The starting design was a 124-residue nanobody that lay across a mostly helical face of its target, a Tsi6 family immunity protein from Vandammella animalimorsus.

Target sequence: MIIEDLLTAIAKAKEMTEFRLNVNRNYGVYIHAKEQLENMQDAVAGKISIDGLVIDIGIMAVKELEASDPEYADALSLAAYLFKQWFSRMS

Starting nanobody sequence: EVQLVESGGGLVQPGGSLRLSCAASGRSISTVGMGWYRQAPGKGRELVAGIIGTEGITGYADSVKGRFTISRDNAKNTLYLQMNSLRPEDTAVYYCAFENFRRSSTTIDVDFYWGQGTLVTVSS

Predicted starting complex, target first:
């Protein structure tokens, strides 16, 4: 796994999330996704510890978004998958 | 190739109405995020109205809420902005924007594509 692919997947998912927050600022699913994507980015950059870090946006994407917003769900799922691969190598 | 063509701008008196159209080609708009943005002289580009998802969830800037309506016609692959009760401060170039999502077997890419814009002038 190339770390540039992970960073790109996080960045693209964040862009899609920001557009959705501009349309529906108070939807909890978008707020949660933003927080998790920021934590993922910060962990990769070494700004926060990975100890106890829990990322569930892949599960959330399937549960909440796959039918209603399938491209966004796919973007979140890819970022979560690549992060899990990166995380497993760090631990 | 995805292309976006805006139309429907013009000169209108305060209190008047206009309907903007954004015809998309090259892919379906039924599942993507789309929006209308505007840019007044000397100001940044701002979201006016957005529509997302298969069910078409909409949101509006506070300044246009109750006066503007975004809609999409999936059969015509066209996004609309109905603008009522127009005010001089609505004067701007209006842009259609489109979340262009591309999926390969191993990667996702997404870019915002923009039309060339249509000018709306609200003046007595």
């Amino acid at each position: 796994m190339i770390i540039e692919d992970l960073l790109t997947a996080i960045a693209k998912a964040k862009e899609m999330t920001e557009f959705r927050l501009n349309v529906n600022r108070n939807y909890g699913v978008y707020i949660h996704a933003k927080e998790q994507l920021e934590n993922m980015q910060d962990a990769v950059a070494g700004k926060i510890s990975i100890d106890g870090l829990v990322i569930d946006i892949g599960i959330m994407a399937v549960k909440e978004l796959e039918a209603s917003d399938p491209e966004y769900a796919d973007a979140l799922s890819l970022a979560a998958y690549l992060f899990k691969q990166w995380f497993s190598r760090m631990s | 190739e995805v292309q976006l063509v805006e139309s429907g701008g013009g000169l209108v008196q305060p209190g008047g109405s206009l309907r903007l159209s954004c015809a998309a080609s090259g892919r379906s708009i039924s599942t993507v995020g789309m929006g209308w943005y505007r840019q007044a002289p000397g100001k940044g580009r701002e979201l006016v109205a957005g529509i997302i998802g298969t069910e078409g969830i909409t949101g509006y800037a506070d300044s246009v809420k109750g006066r503007f309506t975004i809609s999409r016609d999936n059969a015509k692959n066209t996004l609309y902005l109905q603008m009522n009760s127009l005010r001089p401060e609505d004067t701007a170039v209006y842009y259609c924007a489109f979340e262009n999502f591309r999926r390969s077997s191993t990667t996702i890419d997404v870019d915002f594509y923009w039309g060339q814009g249509t000018l709306v002038t609200v003046s007595s």

Residues are numbered sequentially along each chain, without an antibody numbering scheme. The structures were computed rather than measured, and every effect on binding is a prediction drawn from the modelled interface.

The nanobody's CDR3 made much of the contact. Its E99 formed a salt bridge with target R20, R103 with target D74, and both D109 and D111 with target K12. Among these charges, binder F101 lay against target M16, E71 and D74, I108 against D74, A75 and L78, V110 against K12 and M16, and F112 against F19. From CDR2, I52 nestled among target F19, R20, V23 and Y30, while T54 hydrogen-bonded to the backbone of target S68. At the margins, R27 in CDR1 paired with target E71 and framework L47 rested on target N22.

Predicted binding after the first replacement, I52R in CDR2, was far weaker. The model could no longer place the nanobody reliably, so there were no new contacts to read. The isoleucine had occupied a largely nonpolar site formed by target F19, V23, Y30 and R20. An arginine there would bury a positive charge beside the target's own, which probably contributed to the loss.

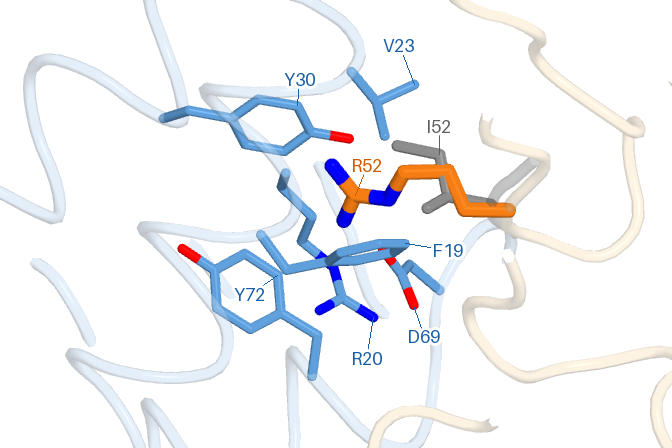
I52R laid onto the earlier pose near target F19, R20, V23 and Y30, with the old side chain gray, the new one orange and the target's residues blue. Each close-up shows one of several predicted models, with close polar atoms joined by dashes; the description keeps to bonds found in a majority of the models.

Binding was next evaluated for E55R, also in CDR2, which was predicted neither to help nor to hurt. The glutamate had no consistent partner, and the arginine only grazed target S68. Tolerance of a full charge reversal suggested an exposed position at the rim. The starting design was retained.

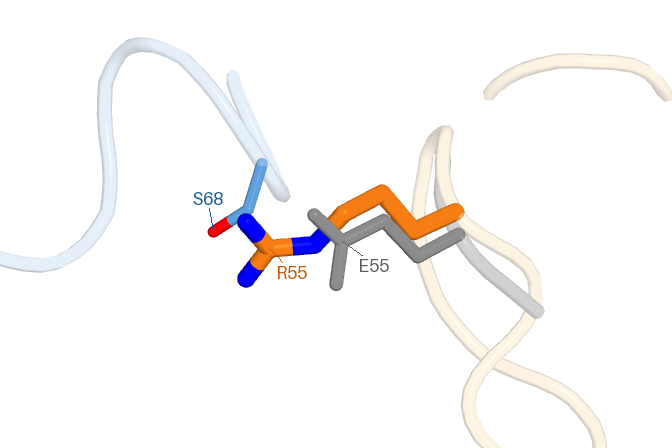
E55R beside target S68.

It seemed that I57V, further along CDR2, left predicted affinity where it was. The isoleucine had just brushed target V23, and the valine brushed V23 and N24. With so little buried, there was presumably little to lose by removing a methylene.

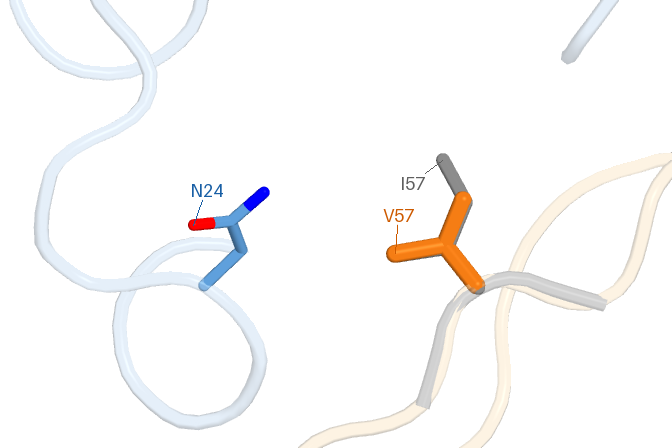
I57V beside target N24.

As I read the prediction, T31N+E55G+I108G was a large loss for binding. No dependable pose emerged for this candidate. In CDR1, T31 had only skimmed target E71, and E55 had no regular contact, whereas I108 in CDR3 had covered target D74, A75 and L78. Glycine at 108 would remove that cover and loosen the loop, making it my main suspect, although the three replacements were not separated.

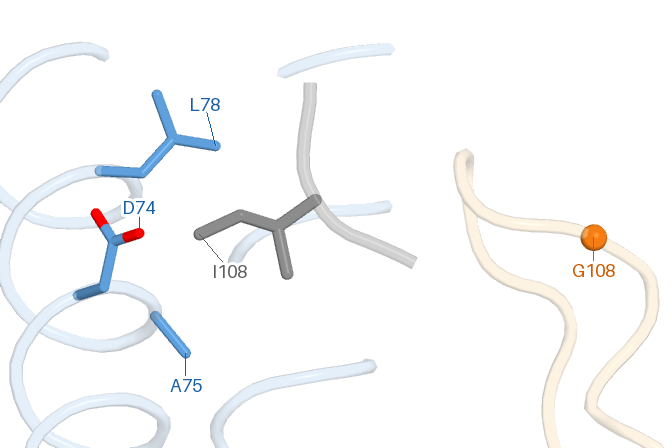
I108G laid onto the earlier pose, with target D74, A75 and L78.

Applied to the best design so far, still the starting one, R103K in CDR3 was computed to be binding-neutral. Lysine kept both the contact and the salt bridge with target D74, though binder F101 slipped off that aspartate. Either long, positive side chain apparently served here.

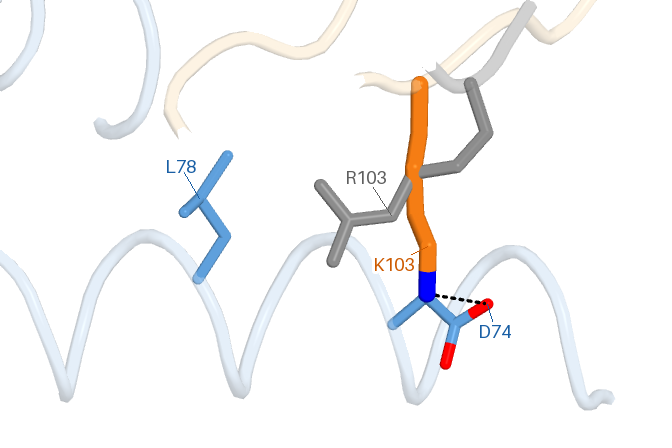
R103K with target D74 and L78.

Modelled binding after F101Y+T106L+F112L, all in CDR3, was stronger, and this candidate became the best design so far. Y101 kept the ring's contacts with target M16, E71 and D74, reached A75, and added a hydrogen bond to D74, whose carboxylate is a natural partner for a phenolic hydroxyl. Where T106 had hardly reached target L78, the longer, nonpolar L106 settled against Y81 and L82. L112, however, gave up the phenylalanine's contact with target F19. Elsewhere, binder T31 met target P70, R103 met L78, and I108 met A9. The new hydrogen bond and the wider hydrophobic cover were both plausible contributors, but the gain belonged to the set.

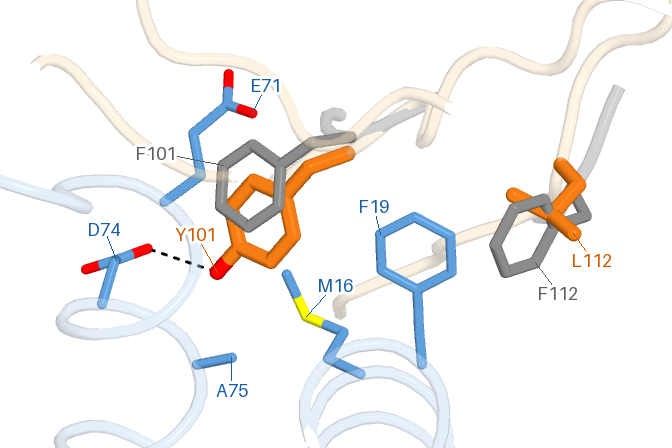
F101Y and F112L with target M16, F19, E71, D74 and A75.

Evaluation of M34A+I57V+L106Q, one replacement in each CDR, predicted neither benefit nor harm. Position 34 stayed at the fringe of target F19, and V57 loosened the contact that I57 now made with target N24. Q106 lay against target L78 and L82 instead of Y81 and L82. Binder I52 picked up target Y30, while E99 lost M16. Unless the effects cancelled, position 106 did not strictly need leucine, perhaps because glutamine's methylenes can also cover a nonpolar patch.

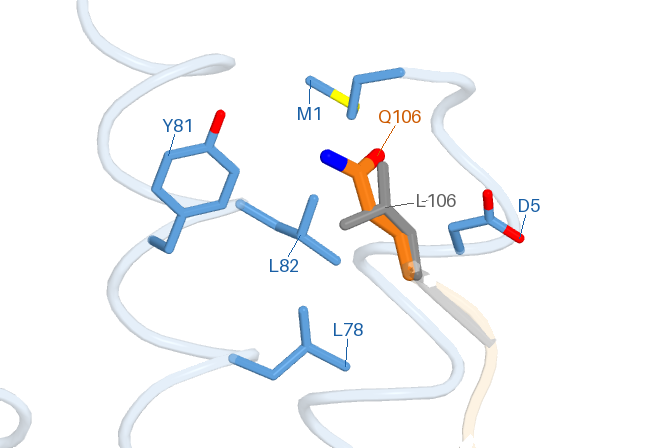
L106Q with target L78, Y81 and L82.

G33A in CDR1 appeared to leave predicted affinity higher, and it was carried forward. The glycine had scarcely reached target F19, but the alanine's methyl sat against the ring. Binder Y37, in the framework, also came onto F19, and I52 onto target Y30. I inferred that the methyl filled a small gap beside the phenylalanine, and it may also have steadied the backbone.

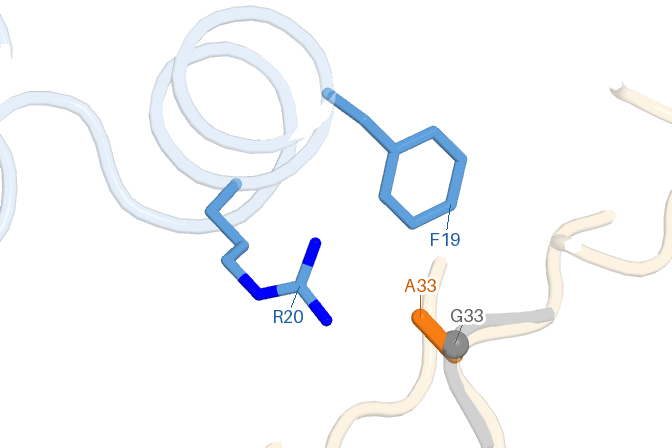
G33A with target F19 and R20.

To my eye, I57V on this new background was a non-event for predicted binding. Once again the valine only brushed target V23 and N24, and although binder I52 lost its contact with Y30, no cost was apparent. The CDR2 position still looked peripheral, and isoleucine stayed.

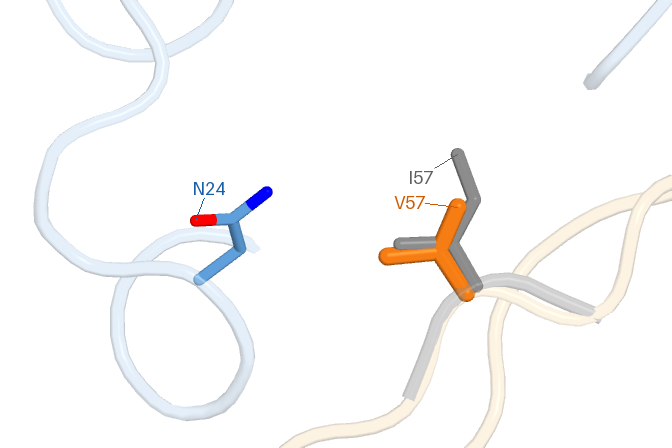
I57V next to target N24.

Applied to the best design so far, Y101H+R103K+V110I in CDR3 strongly disfavored binding in the model. The smaller H101 retained only target E71, losing M16, A75 and D74 along with the hydrogen bond. K103 kept its salt bridge to D74 but no longer lay against D74 and L78. I110 held the valine's contacts with target K12 and M16 and made a backbone hydrogen bond to K12. Nearby, binder I108 shifted from target A9 and K12 toward D74, and L106 left L82. Since R103K alone had been tolerated earlier, the shrunken ring at 101 seemed the likeliest cause, though it was not isolated.

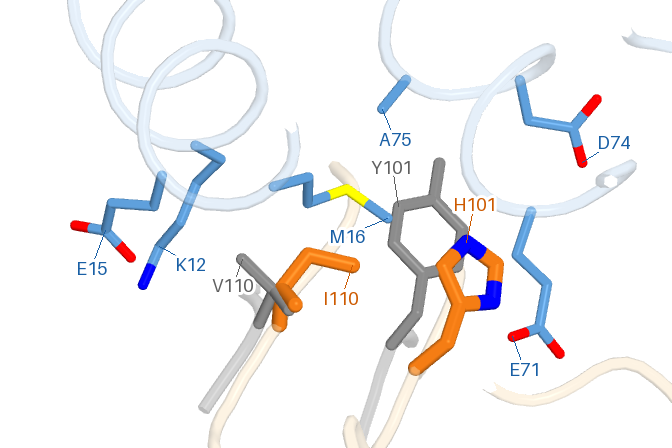
Y101H and V110I with target K12, M16, E71, D74 and A75.

Predicted binding after D109S in CDR3 was about the same. Serine abandoned the salt bridge with target K12 and found no other partner, and binder I108 came off target A75. An exposed ion pair often earns little more than it costs in lost hydration, which may be why this one was dispensable. The aspartate remained in the design.

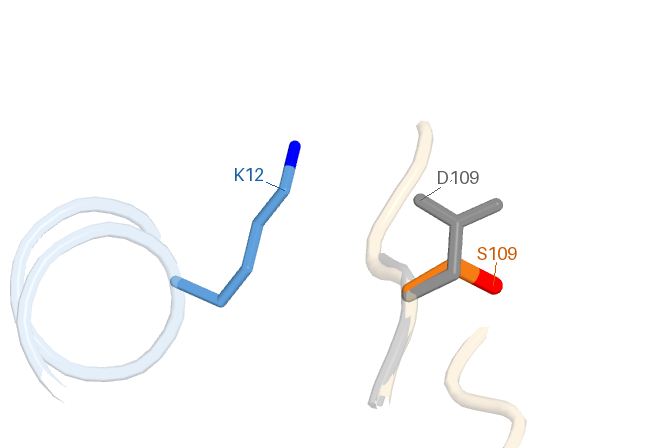
D109S with target K12.

When G50F in CDR2 was evaluated, it was predicted to hurt binding. The new ring pressed on target V23, which the glycine had only approached, but binder Y37 lost target F19, L47 lost N22, and I52 lost Y30. The bulk probably propped the surfaces apart, costing more than its own contact was worth.

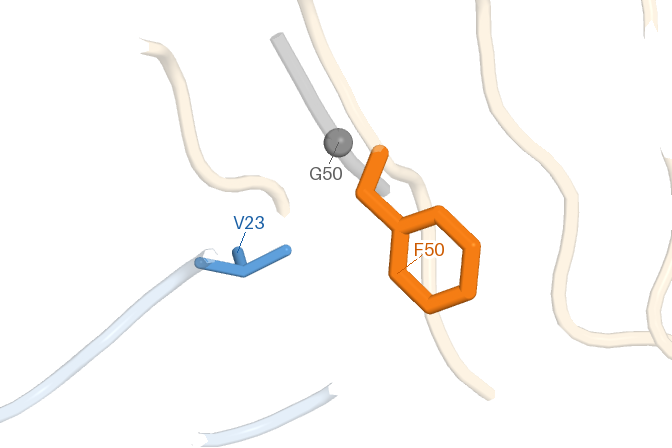
G50F with target V23.

T54L+G59I+L112Y, spanning CDR2 and CDR3, seemed to leave computed affinity much lower. The nanobody shifted to a different pose. T54 had been hydrogen-bonded to the backbone of target S68, whereas L54 made a backbone hydrogen bond to D74. Position 59 moved from near target V23 to lie on Y81, and Y112 grazed K84 where the leucine had no lasting contact. Binder Y37, L47 and I52 left target F19, N22 and R20, respectively. Losing the threonine hydroxyl or adding bulk at 59 could each have dislodged CDR2, and I could not tell them apart.

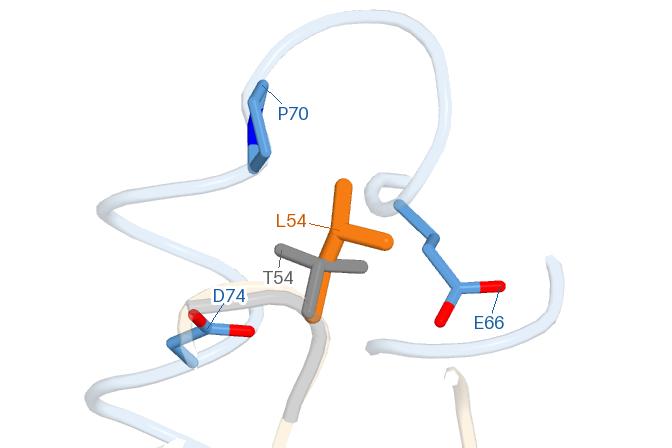
T54L with target E66, P70 and D74, with the old binder laid onto the new pose.

The way I saw it, V32L in CDR1 was a predicted gain for binding, and it entered the best design so far. Leucine, like valine, made only glancing contact with target E71. Binder E55 came to rest on target S68, while Y37 lost F19 and I108 lost A75. These contacts did not explain the improvement, and an effect on the loop's own shape was only a guess.

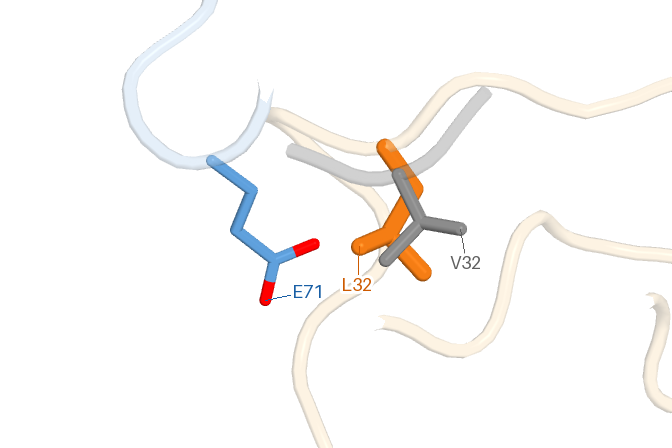
V32L beside target E71.

Introduced into that design, I52M in CDR2 disfavored modelled binding. Methionine touched the same target residues, R20, V23 and Y30, while binder L47 gained target F19 and E55 lost S68, so the contacts alone said little. Taken with the arginine result, it suggested that this site preferred a compact, branched hydrophobe to a long, flexible chain.

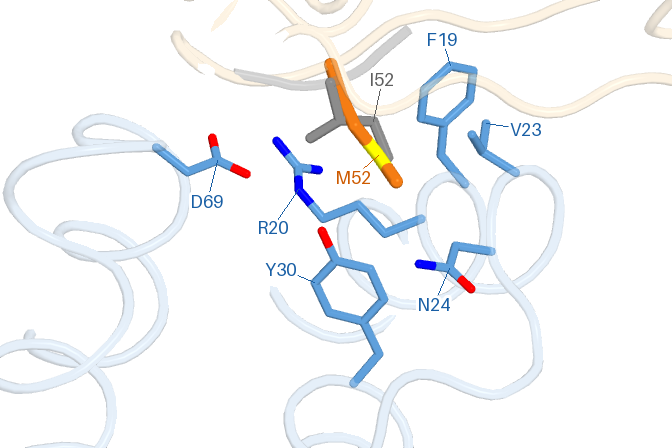
I52M among target F19, R20, V23 and Y30.

Binding after T31S in CDR1 was expected to be essentially unchanged. Serine rested on target P70 as threonine had, and binder L47 picked up target F19. The threonine's methyl seemed to add little, and the replacement was not kept.

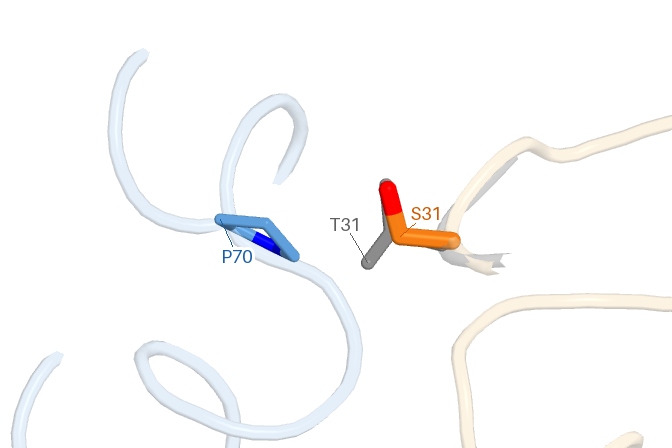
T31S with target P70.

On evaluation, A33F in CDR1 was predicted to hurt binding badly. The phenylalanine reached target V23 as well as F19. Binder E99 and L112 also met F19, and V110 made a backbone hydrogen bond to target K12, while I57 lost N24. Those added contacts did not account for the decline. My inference was that a space suited to a methyl could take a ring only with strain.

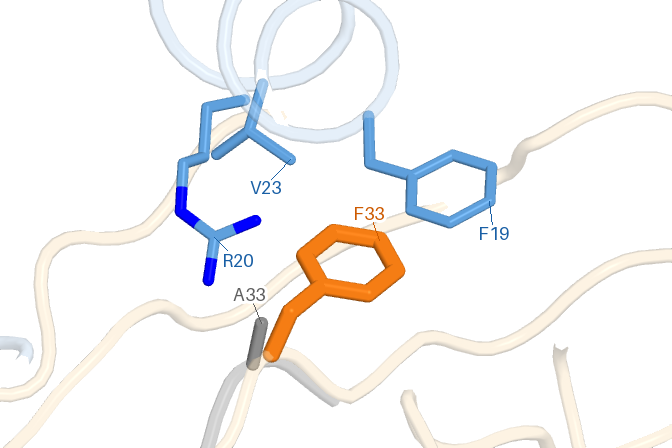
A33F with target F19, R20 and V23.

It appeared that T107N in CDR3 left predicted affinity unmoved. Both small polar side chains merely skirted target D5, and the rest of the interface held. Although its neighbors L106 and I108 were engaged, this position probably faced mostly solvent.

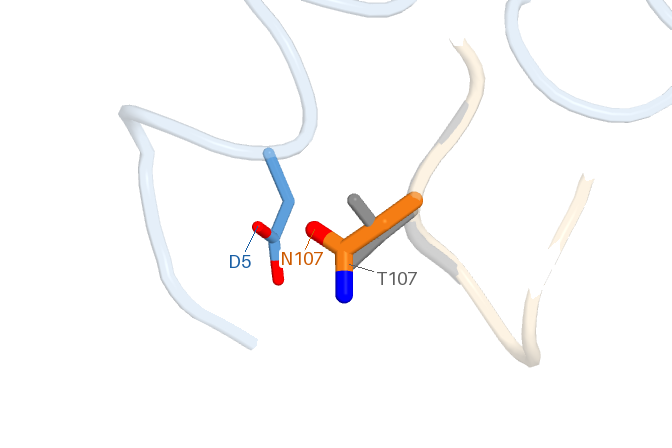
T107N near target D5.

In my reading, Y101N in CDR3 was a loss for predicted binding. The short amide only grazed target M16 and E71, giving up the tyrosine's broad contact and its hydrogen bond to D74. Binder L47, L106 and I108 gained target F19, Y81 and A75, respectively, while E55 and I57 lost S68 and N24. As a lone replacement, this supported the idea that position 101 needed a large ring to span the target's helices.

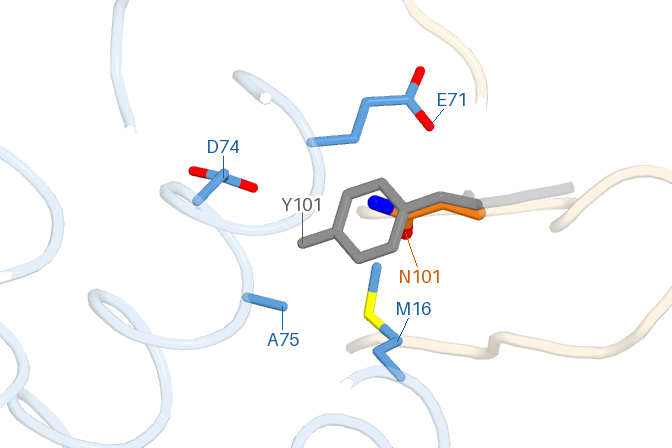
Y101N with target M16, E71, D74 and A75.

The best design overall carried V32L+G33A+F101Y+T106L+F112L. It was predicted to bind far better than the starting nanobody, and its interface was modelled with confidence.

Final nanobody sequence: EVQLVESGGGLVQPGGSLRLSCAASGRSISTLAMGWYRQAPGKGRELVAGIIGTEGITGYADSVKGRFTISRDNAKNTLYLQMNSLRPEDTAVYYCAFENYRRSSLTIDVDLYWGQGTLVTVSS

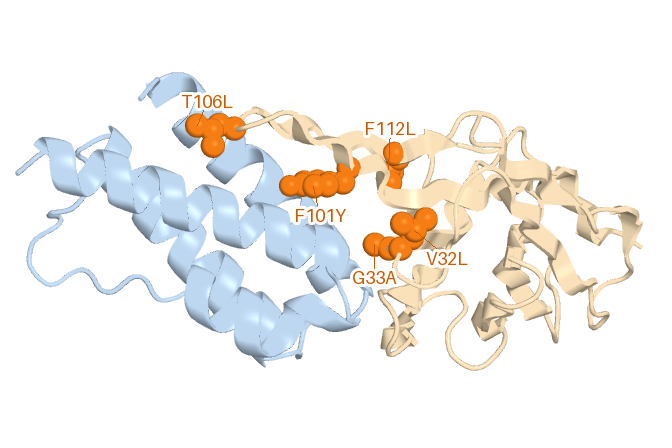
The final complex, with the target pale blue, the binder pale orange and the side chains that differ from the start shown as orange spheres.

For this target, the predictions favored closely fitted nonpolar contacts with a few well-placed polar ones. At binder position 101, they favored a large aromatic across target M16, E71 and A75, with tyrosine also able to hydrogen-bond to D74. Beside it, a positive residue at 103 paired with D74. Around target F19, R20, V23 and Y30, they favored isoleucine at binder 52, alanine at 33 and glycine at 50. Leucine was preferred to valine at 32, for reasons that remained unclear.

The best design also kept I108 over target A9, K12 and L78, V110 over K12 and M16, L106 on L82, the T54 backbone bond to S68, and salt bridges from E99 to R20 and R27 to E71, though none of these was tested alone. Binder positions 31, 55, 57, 107 and 109 tolerated the single replacements tried, even at the price of a salt bridge to target K12. The predictions argued against long or charged side chains at 52, bulky rings at 33 or 50, and a small polar residue at 101. More tentatively, they argued against stripping the side chain from 108 or disturbing the CDR2 hold on target S68.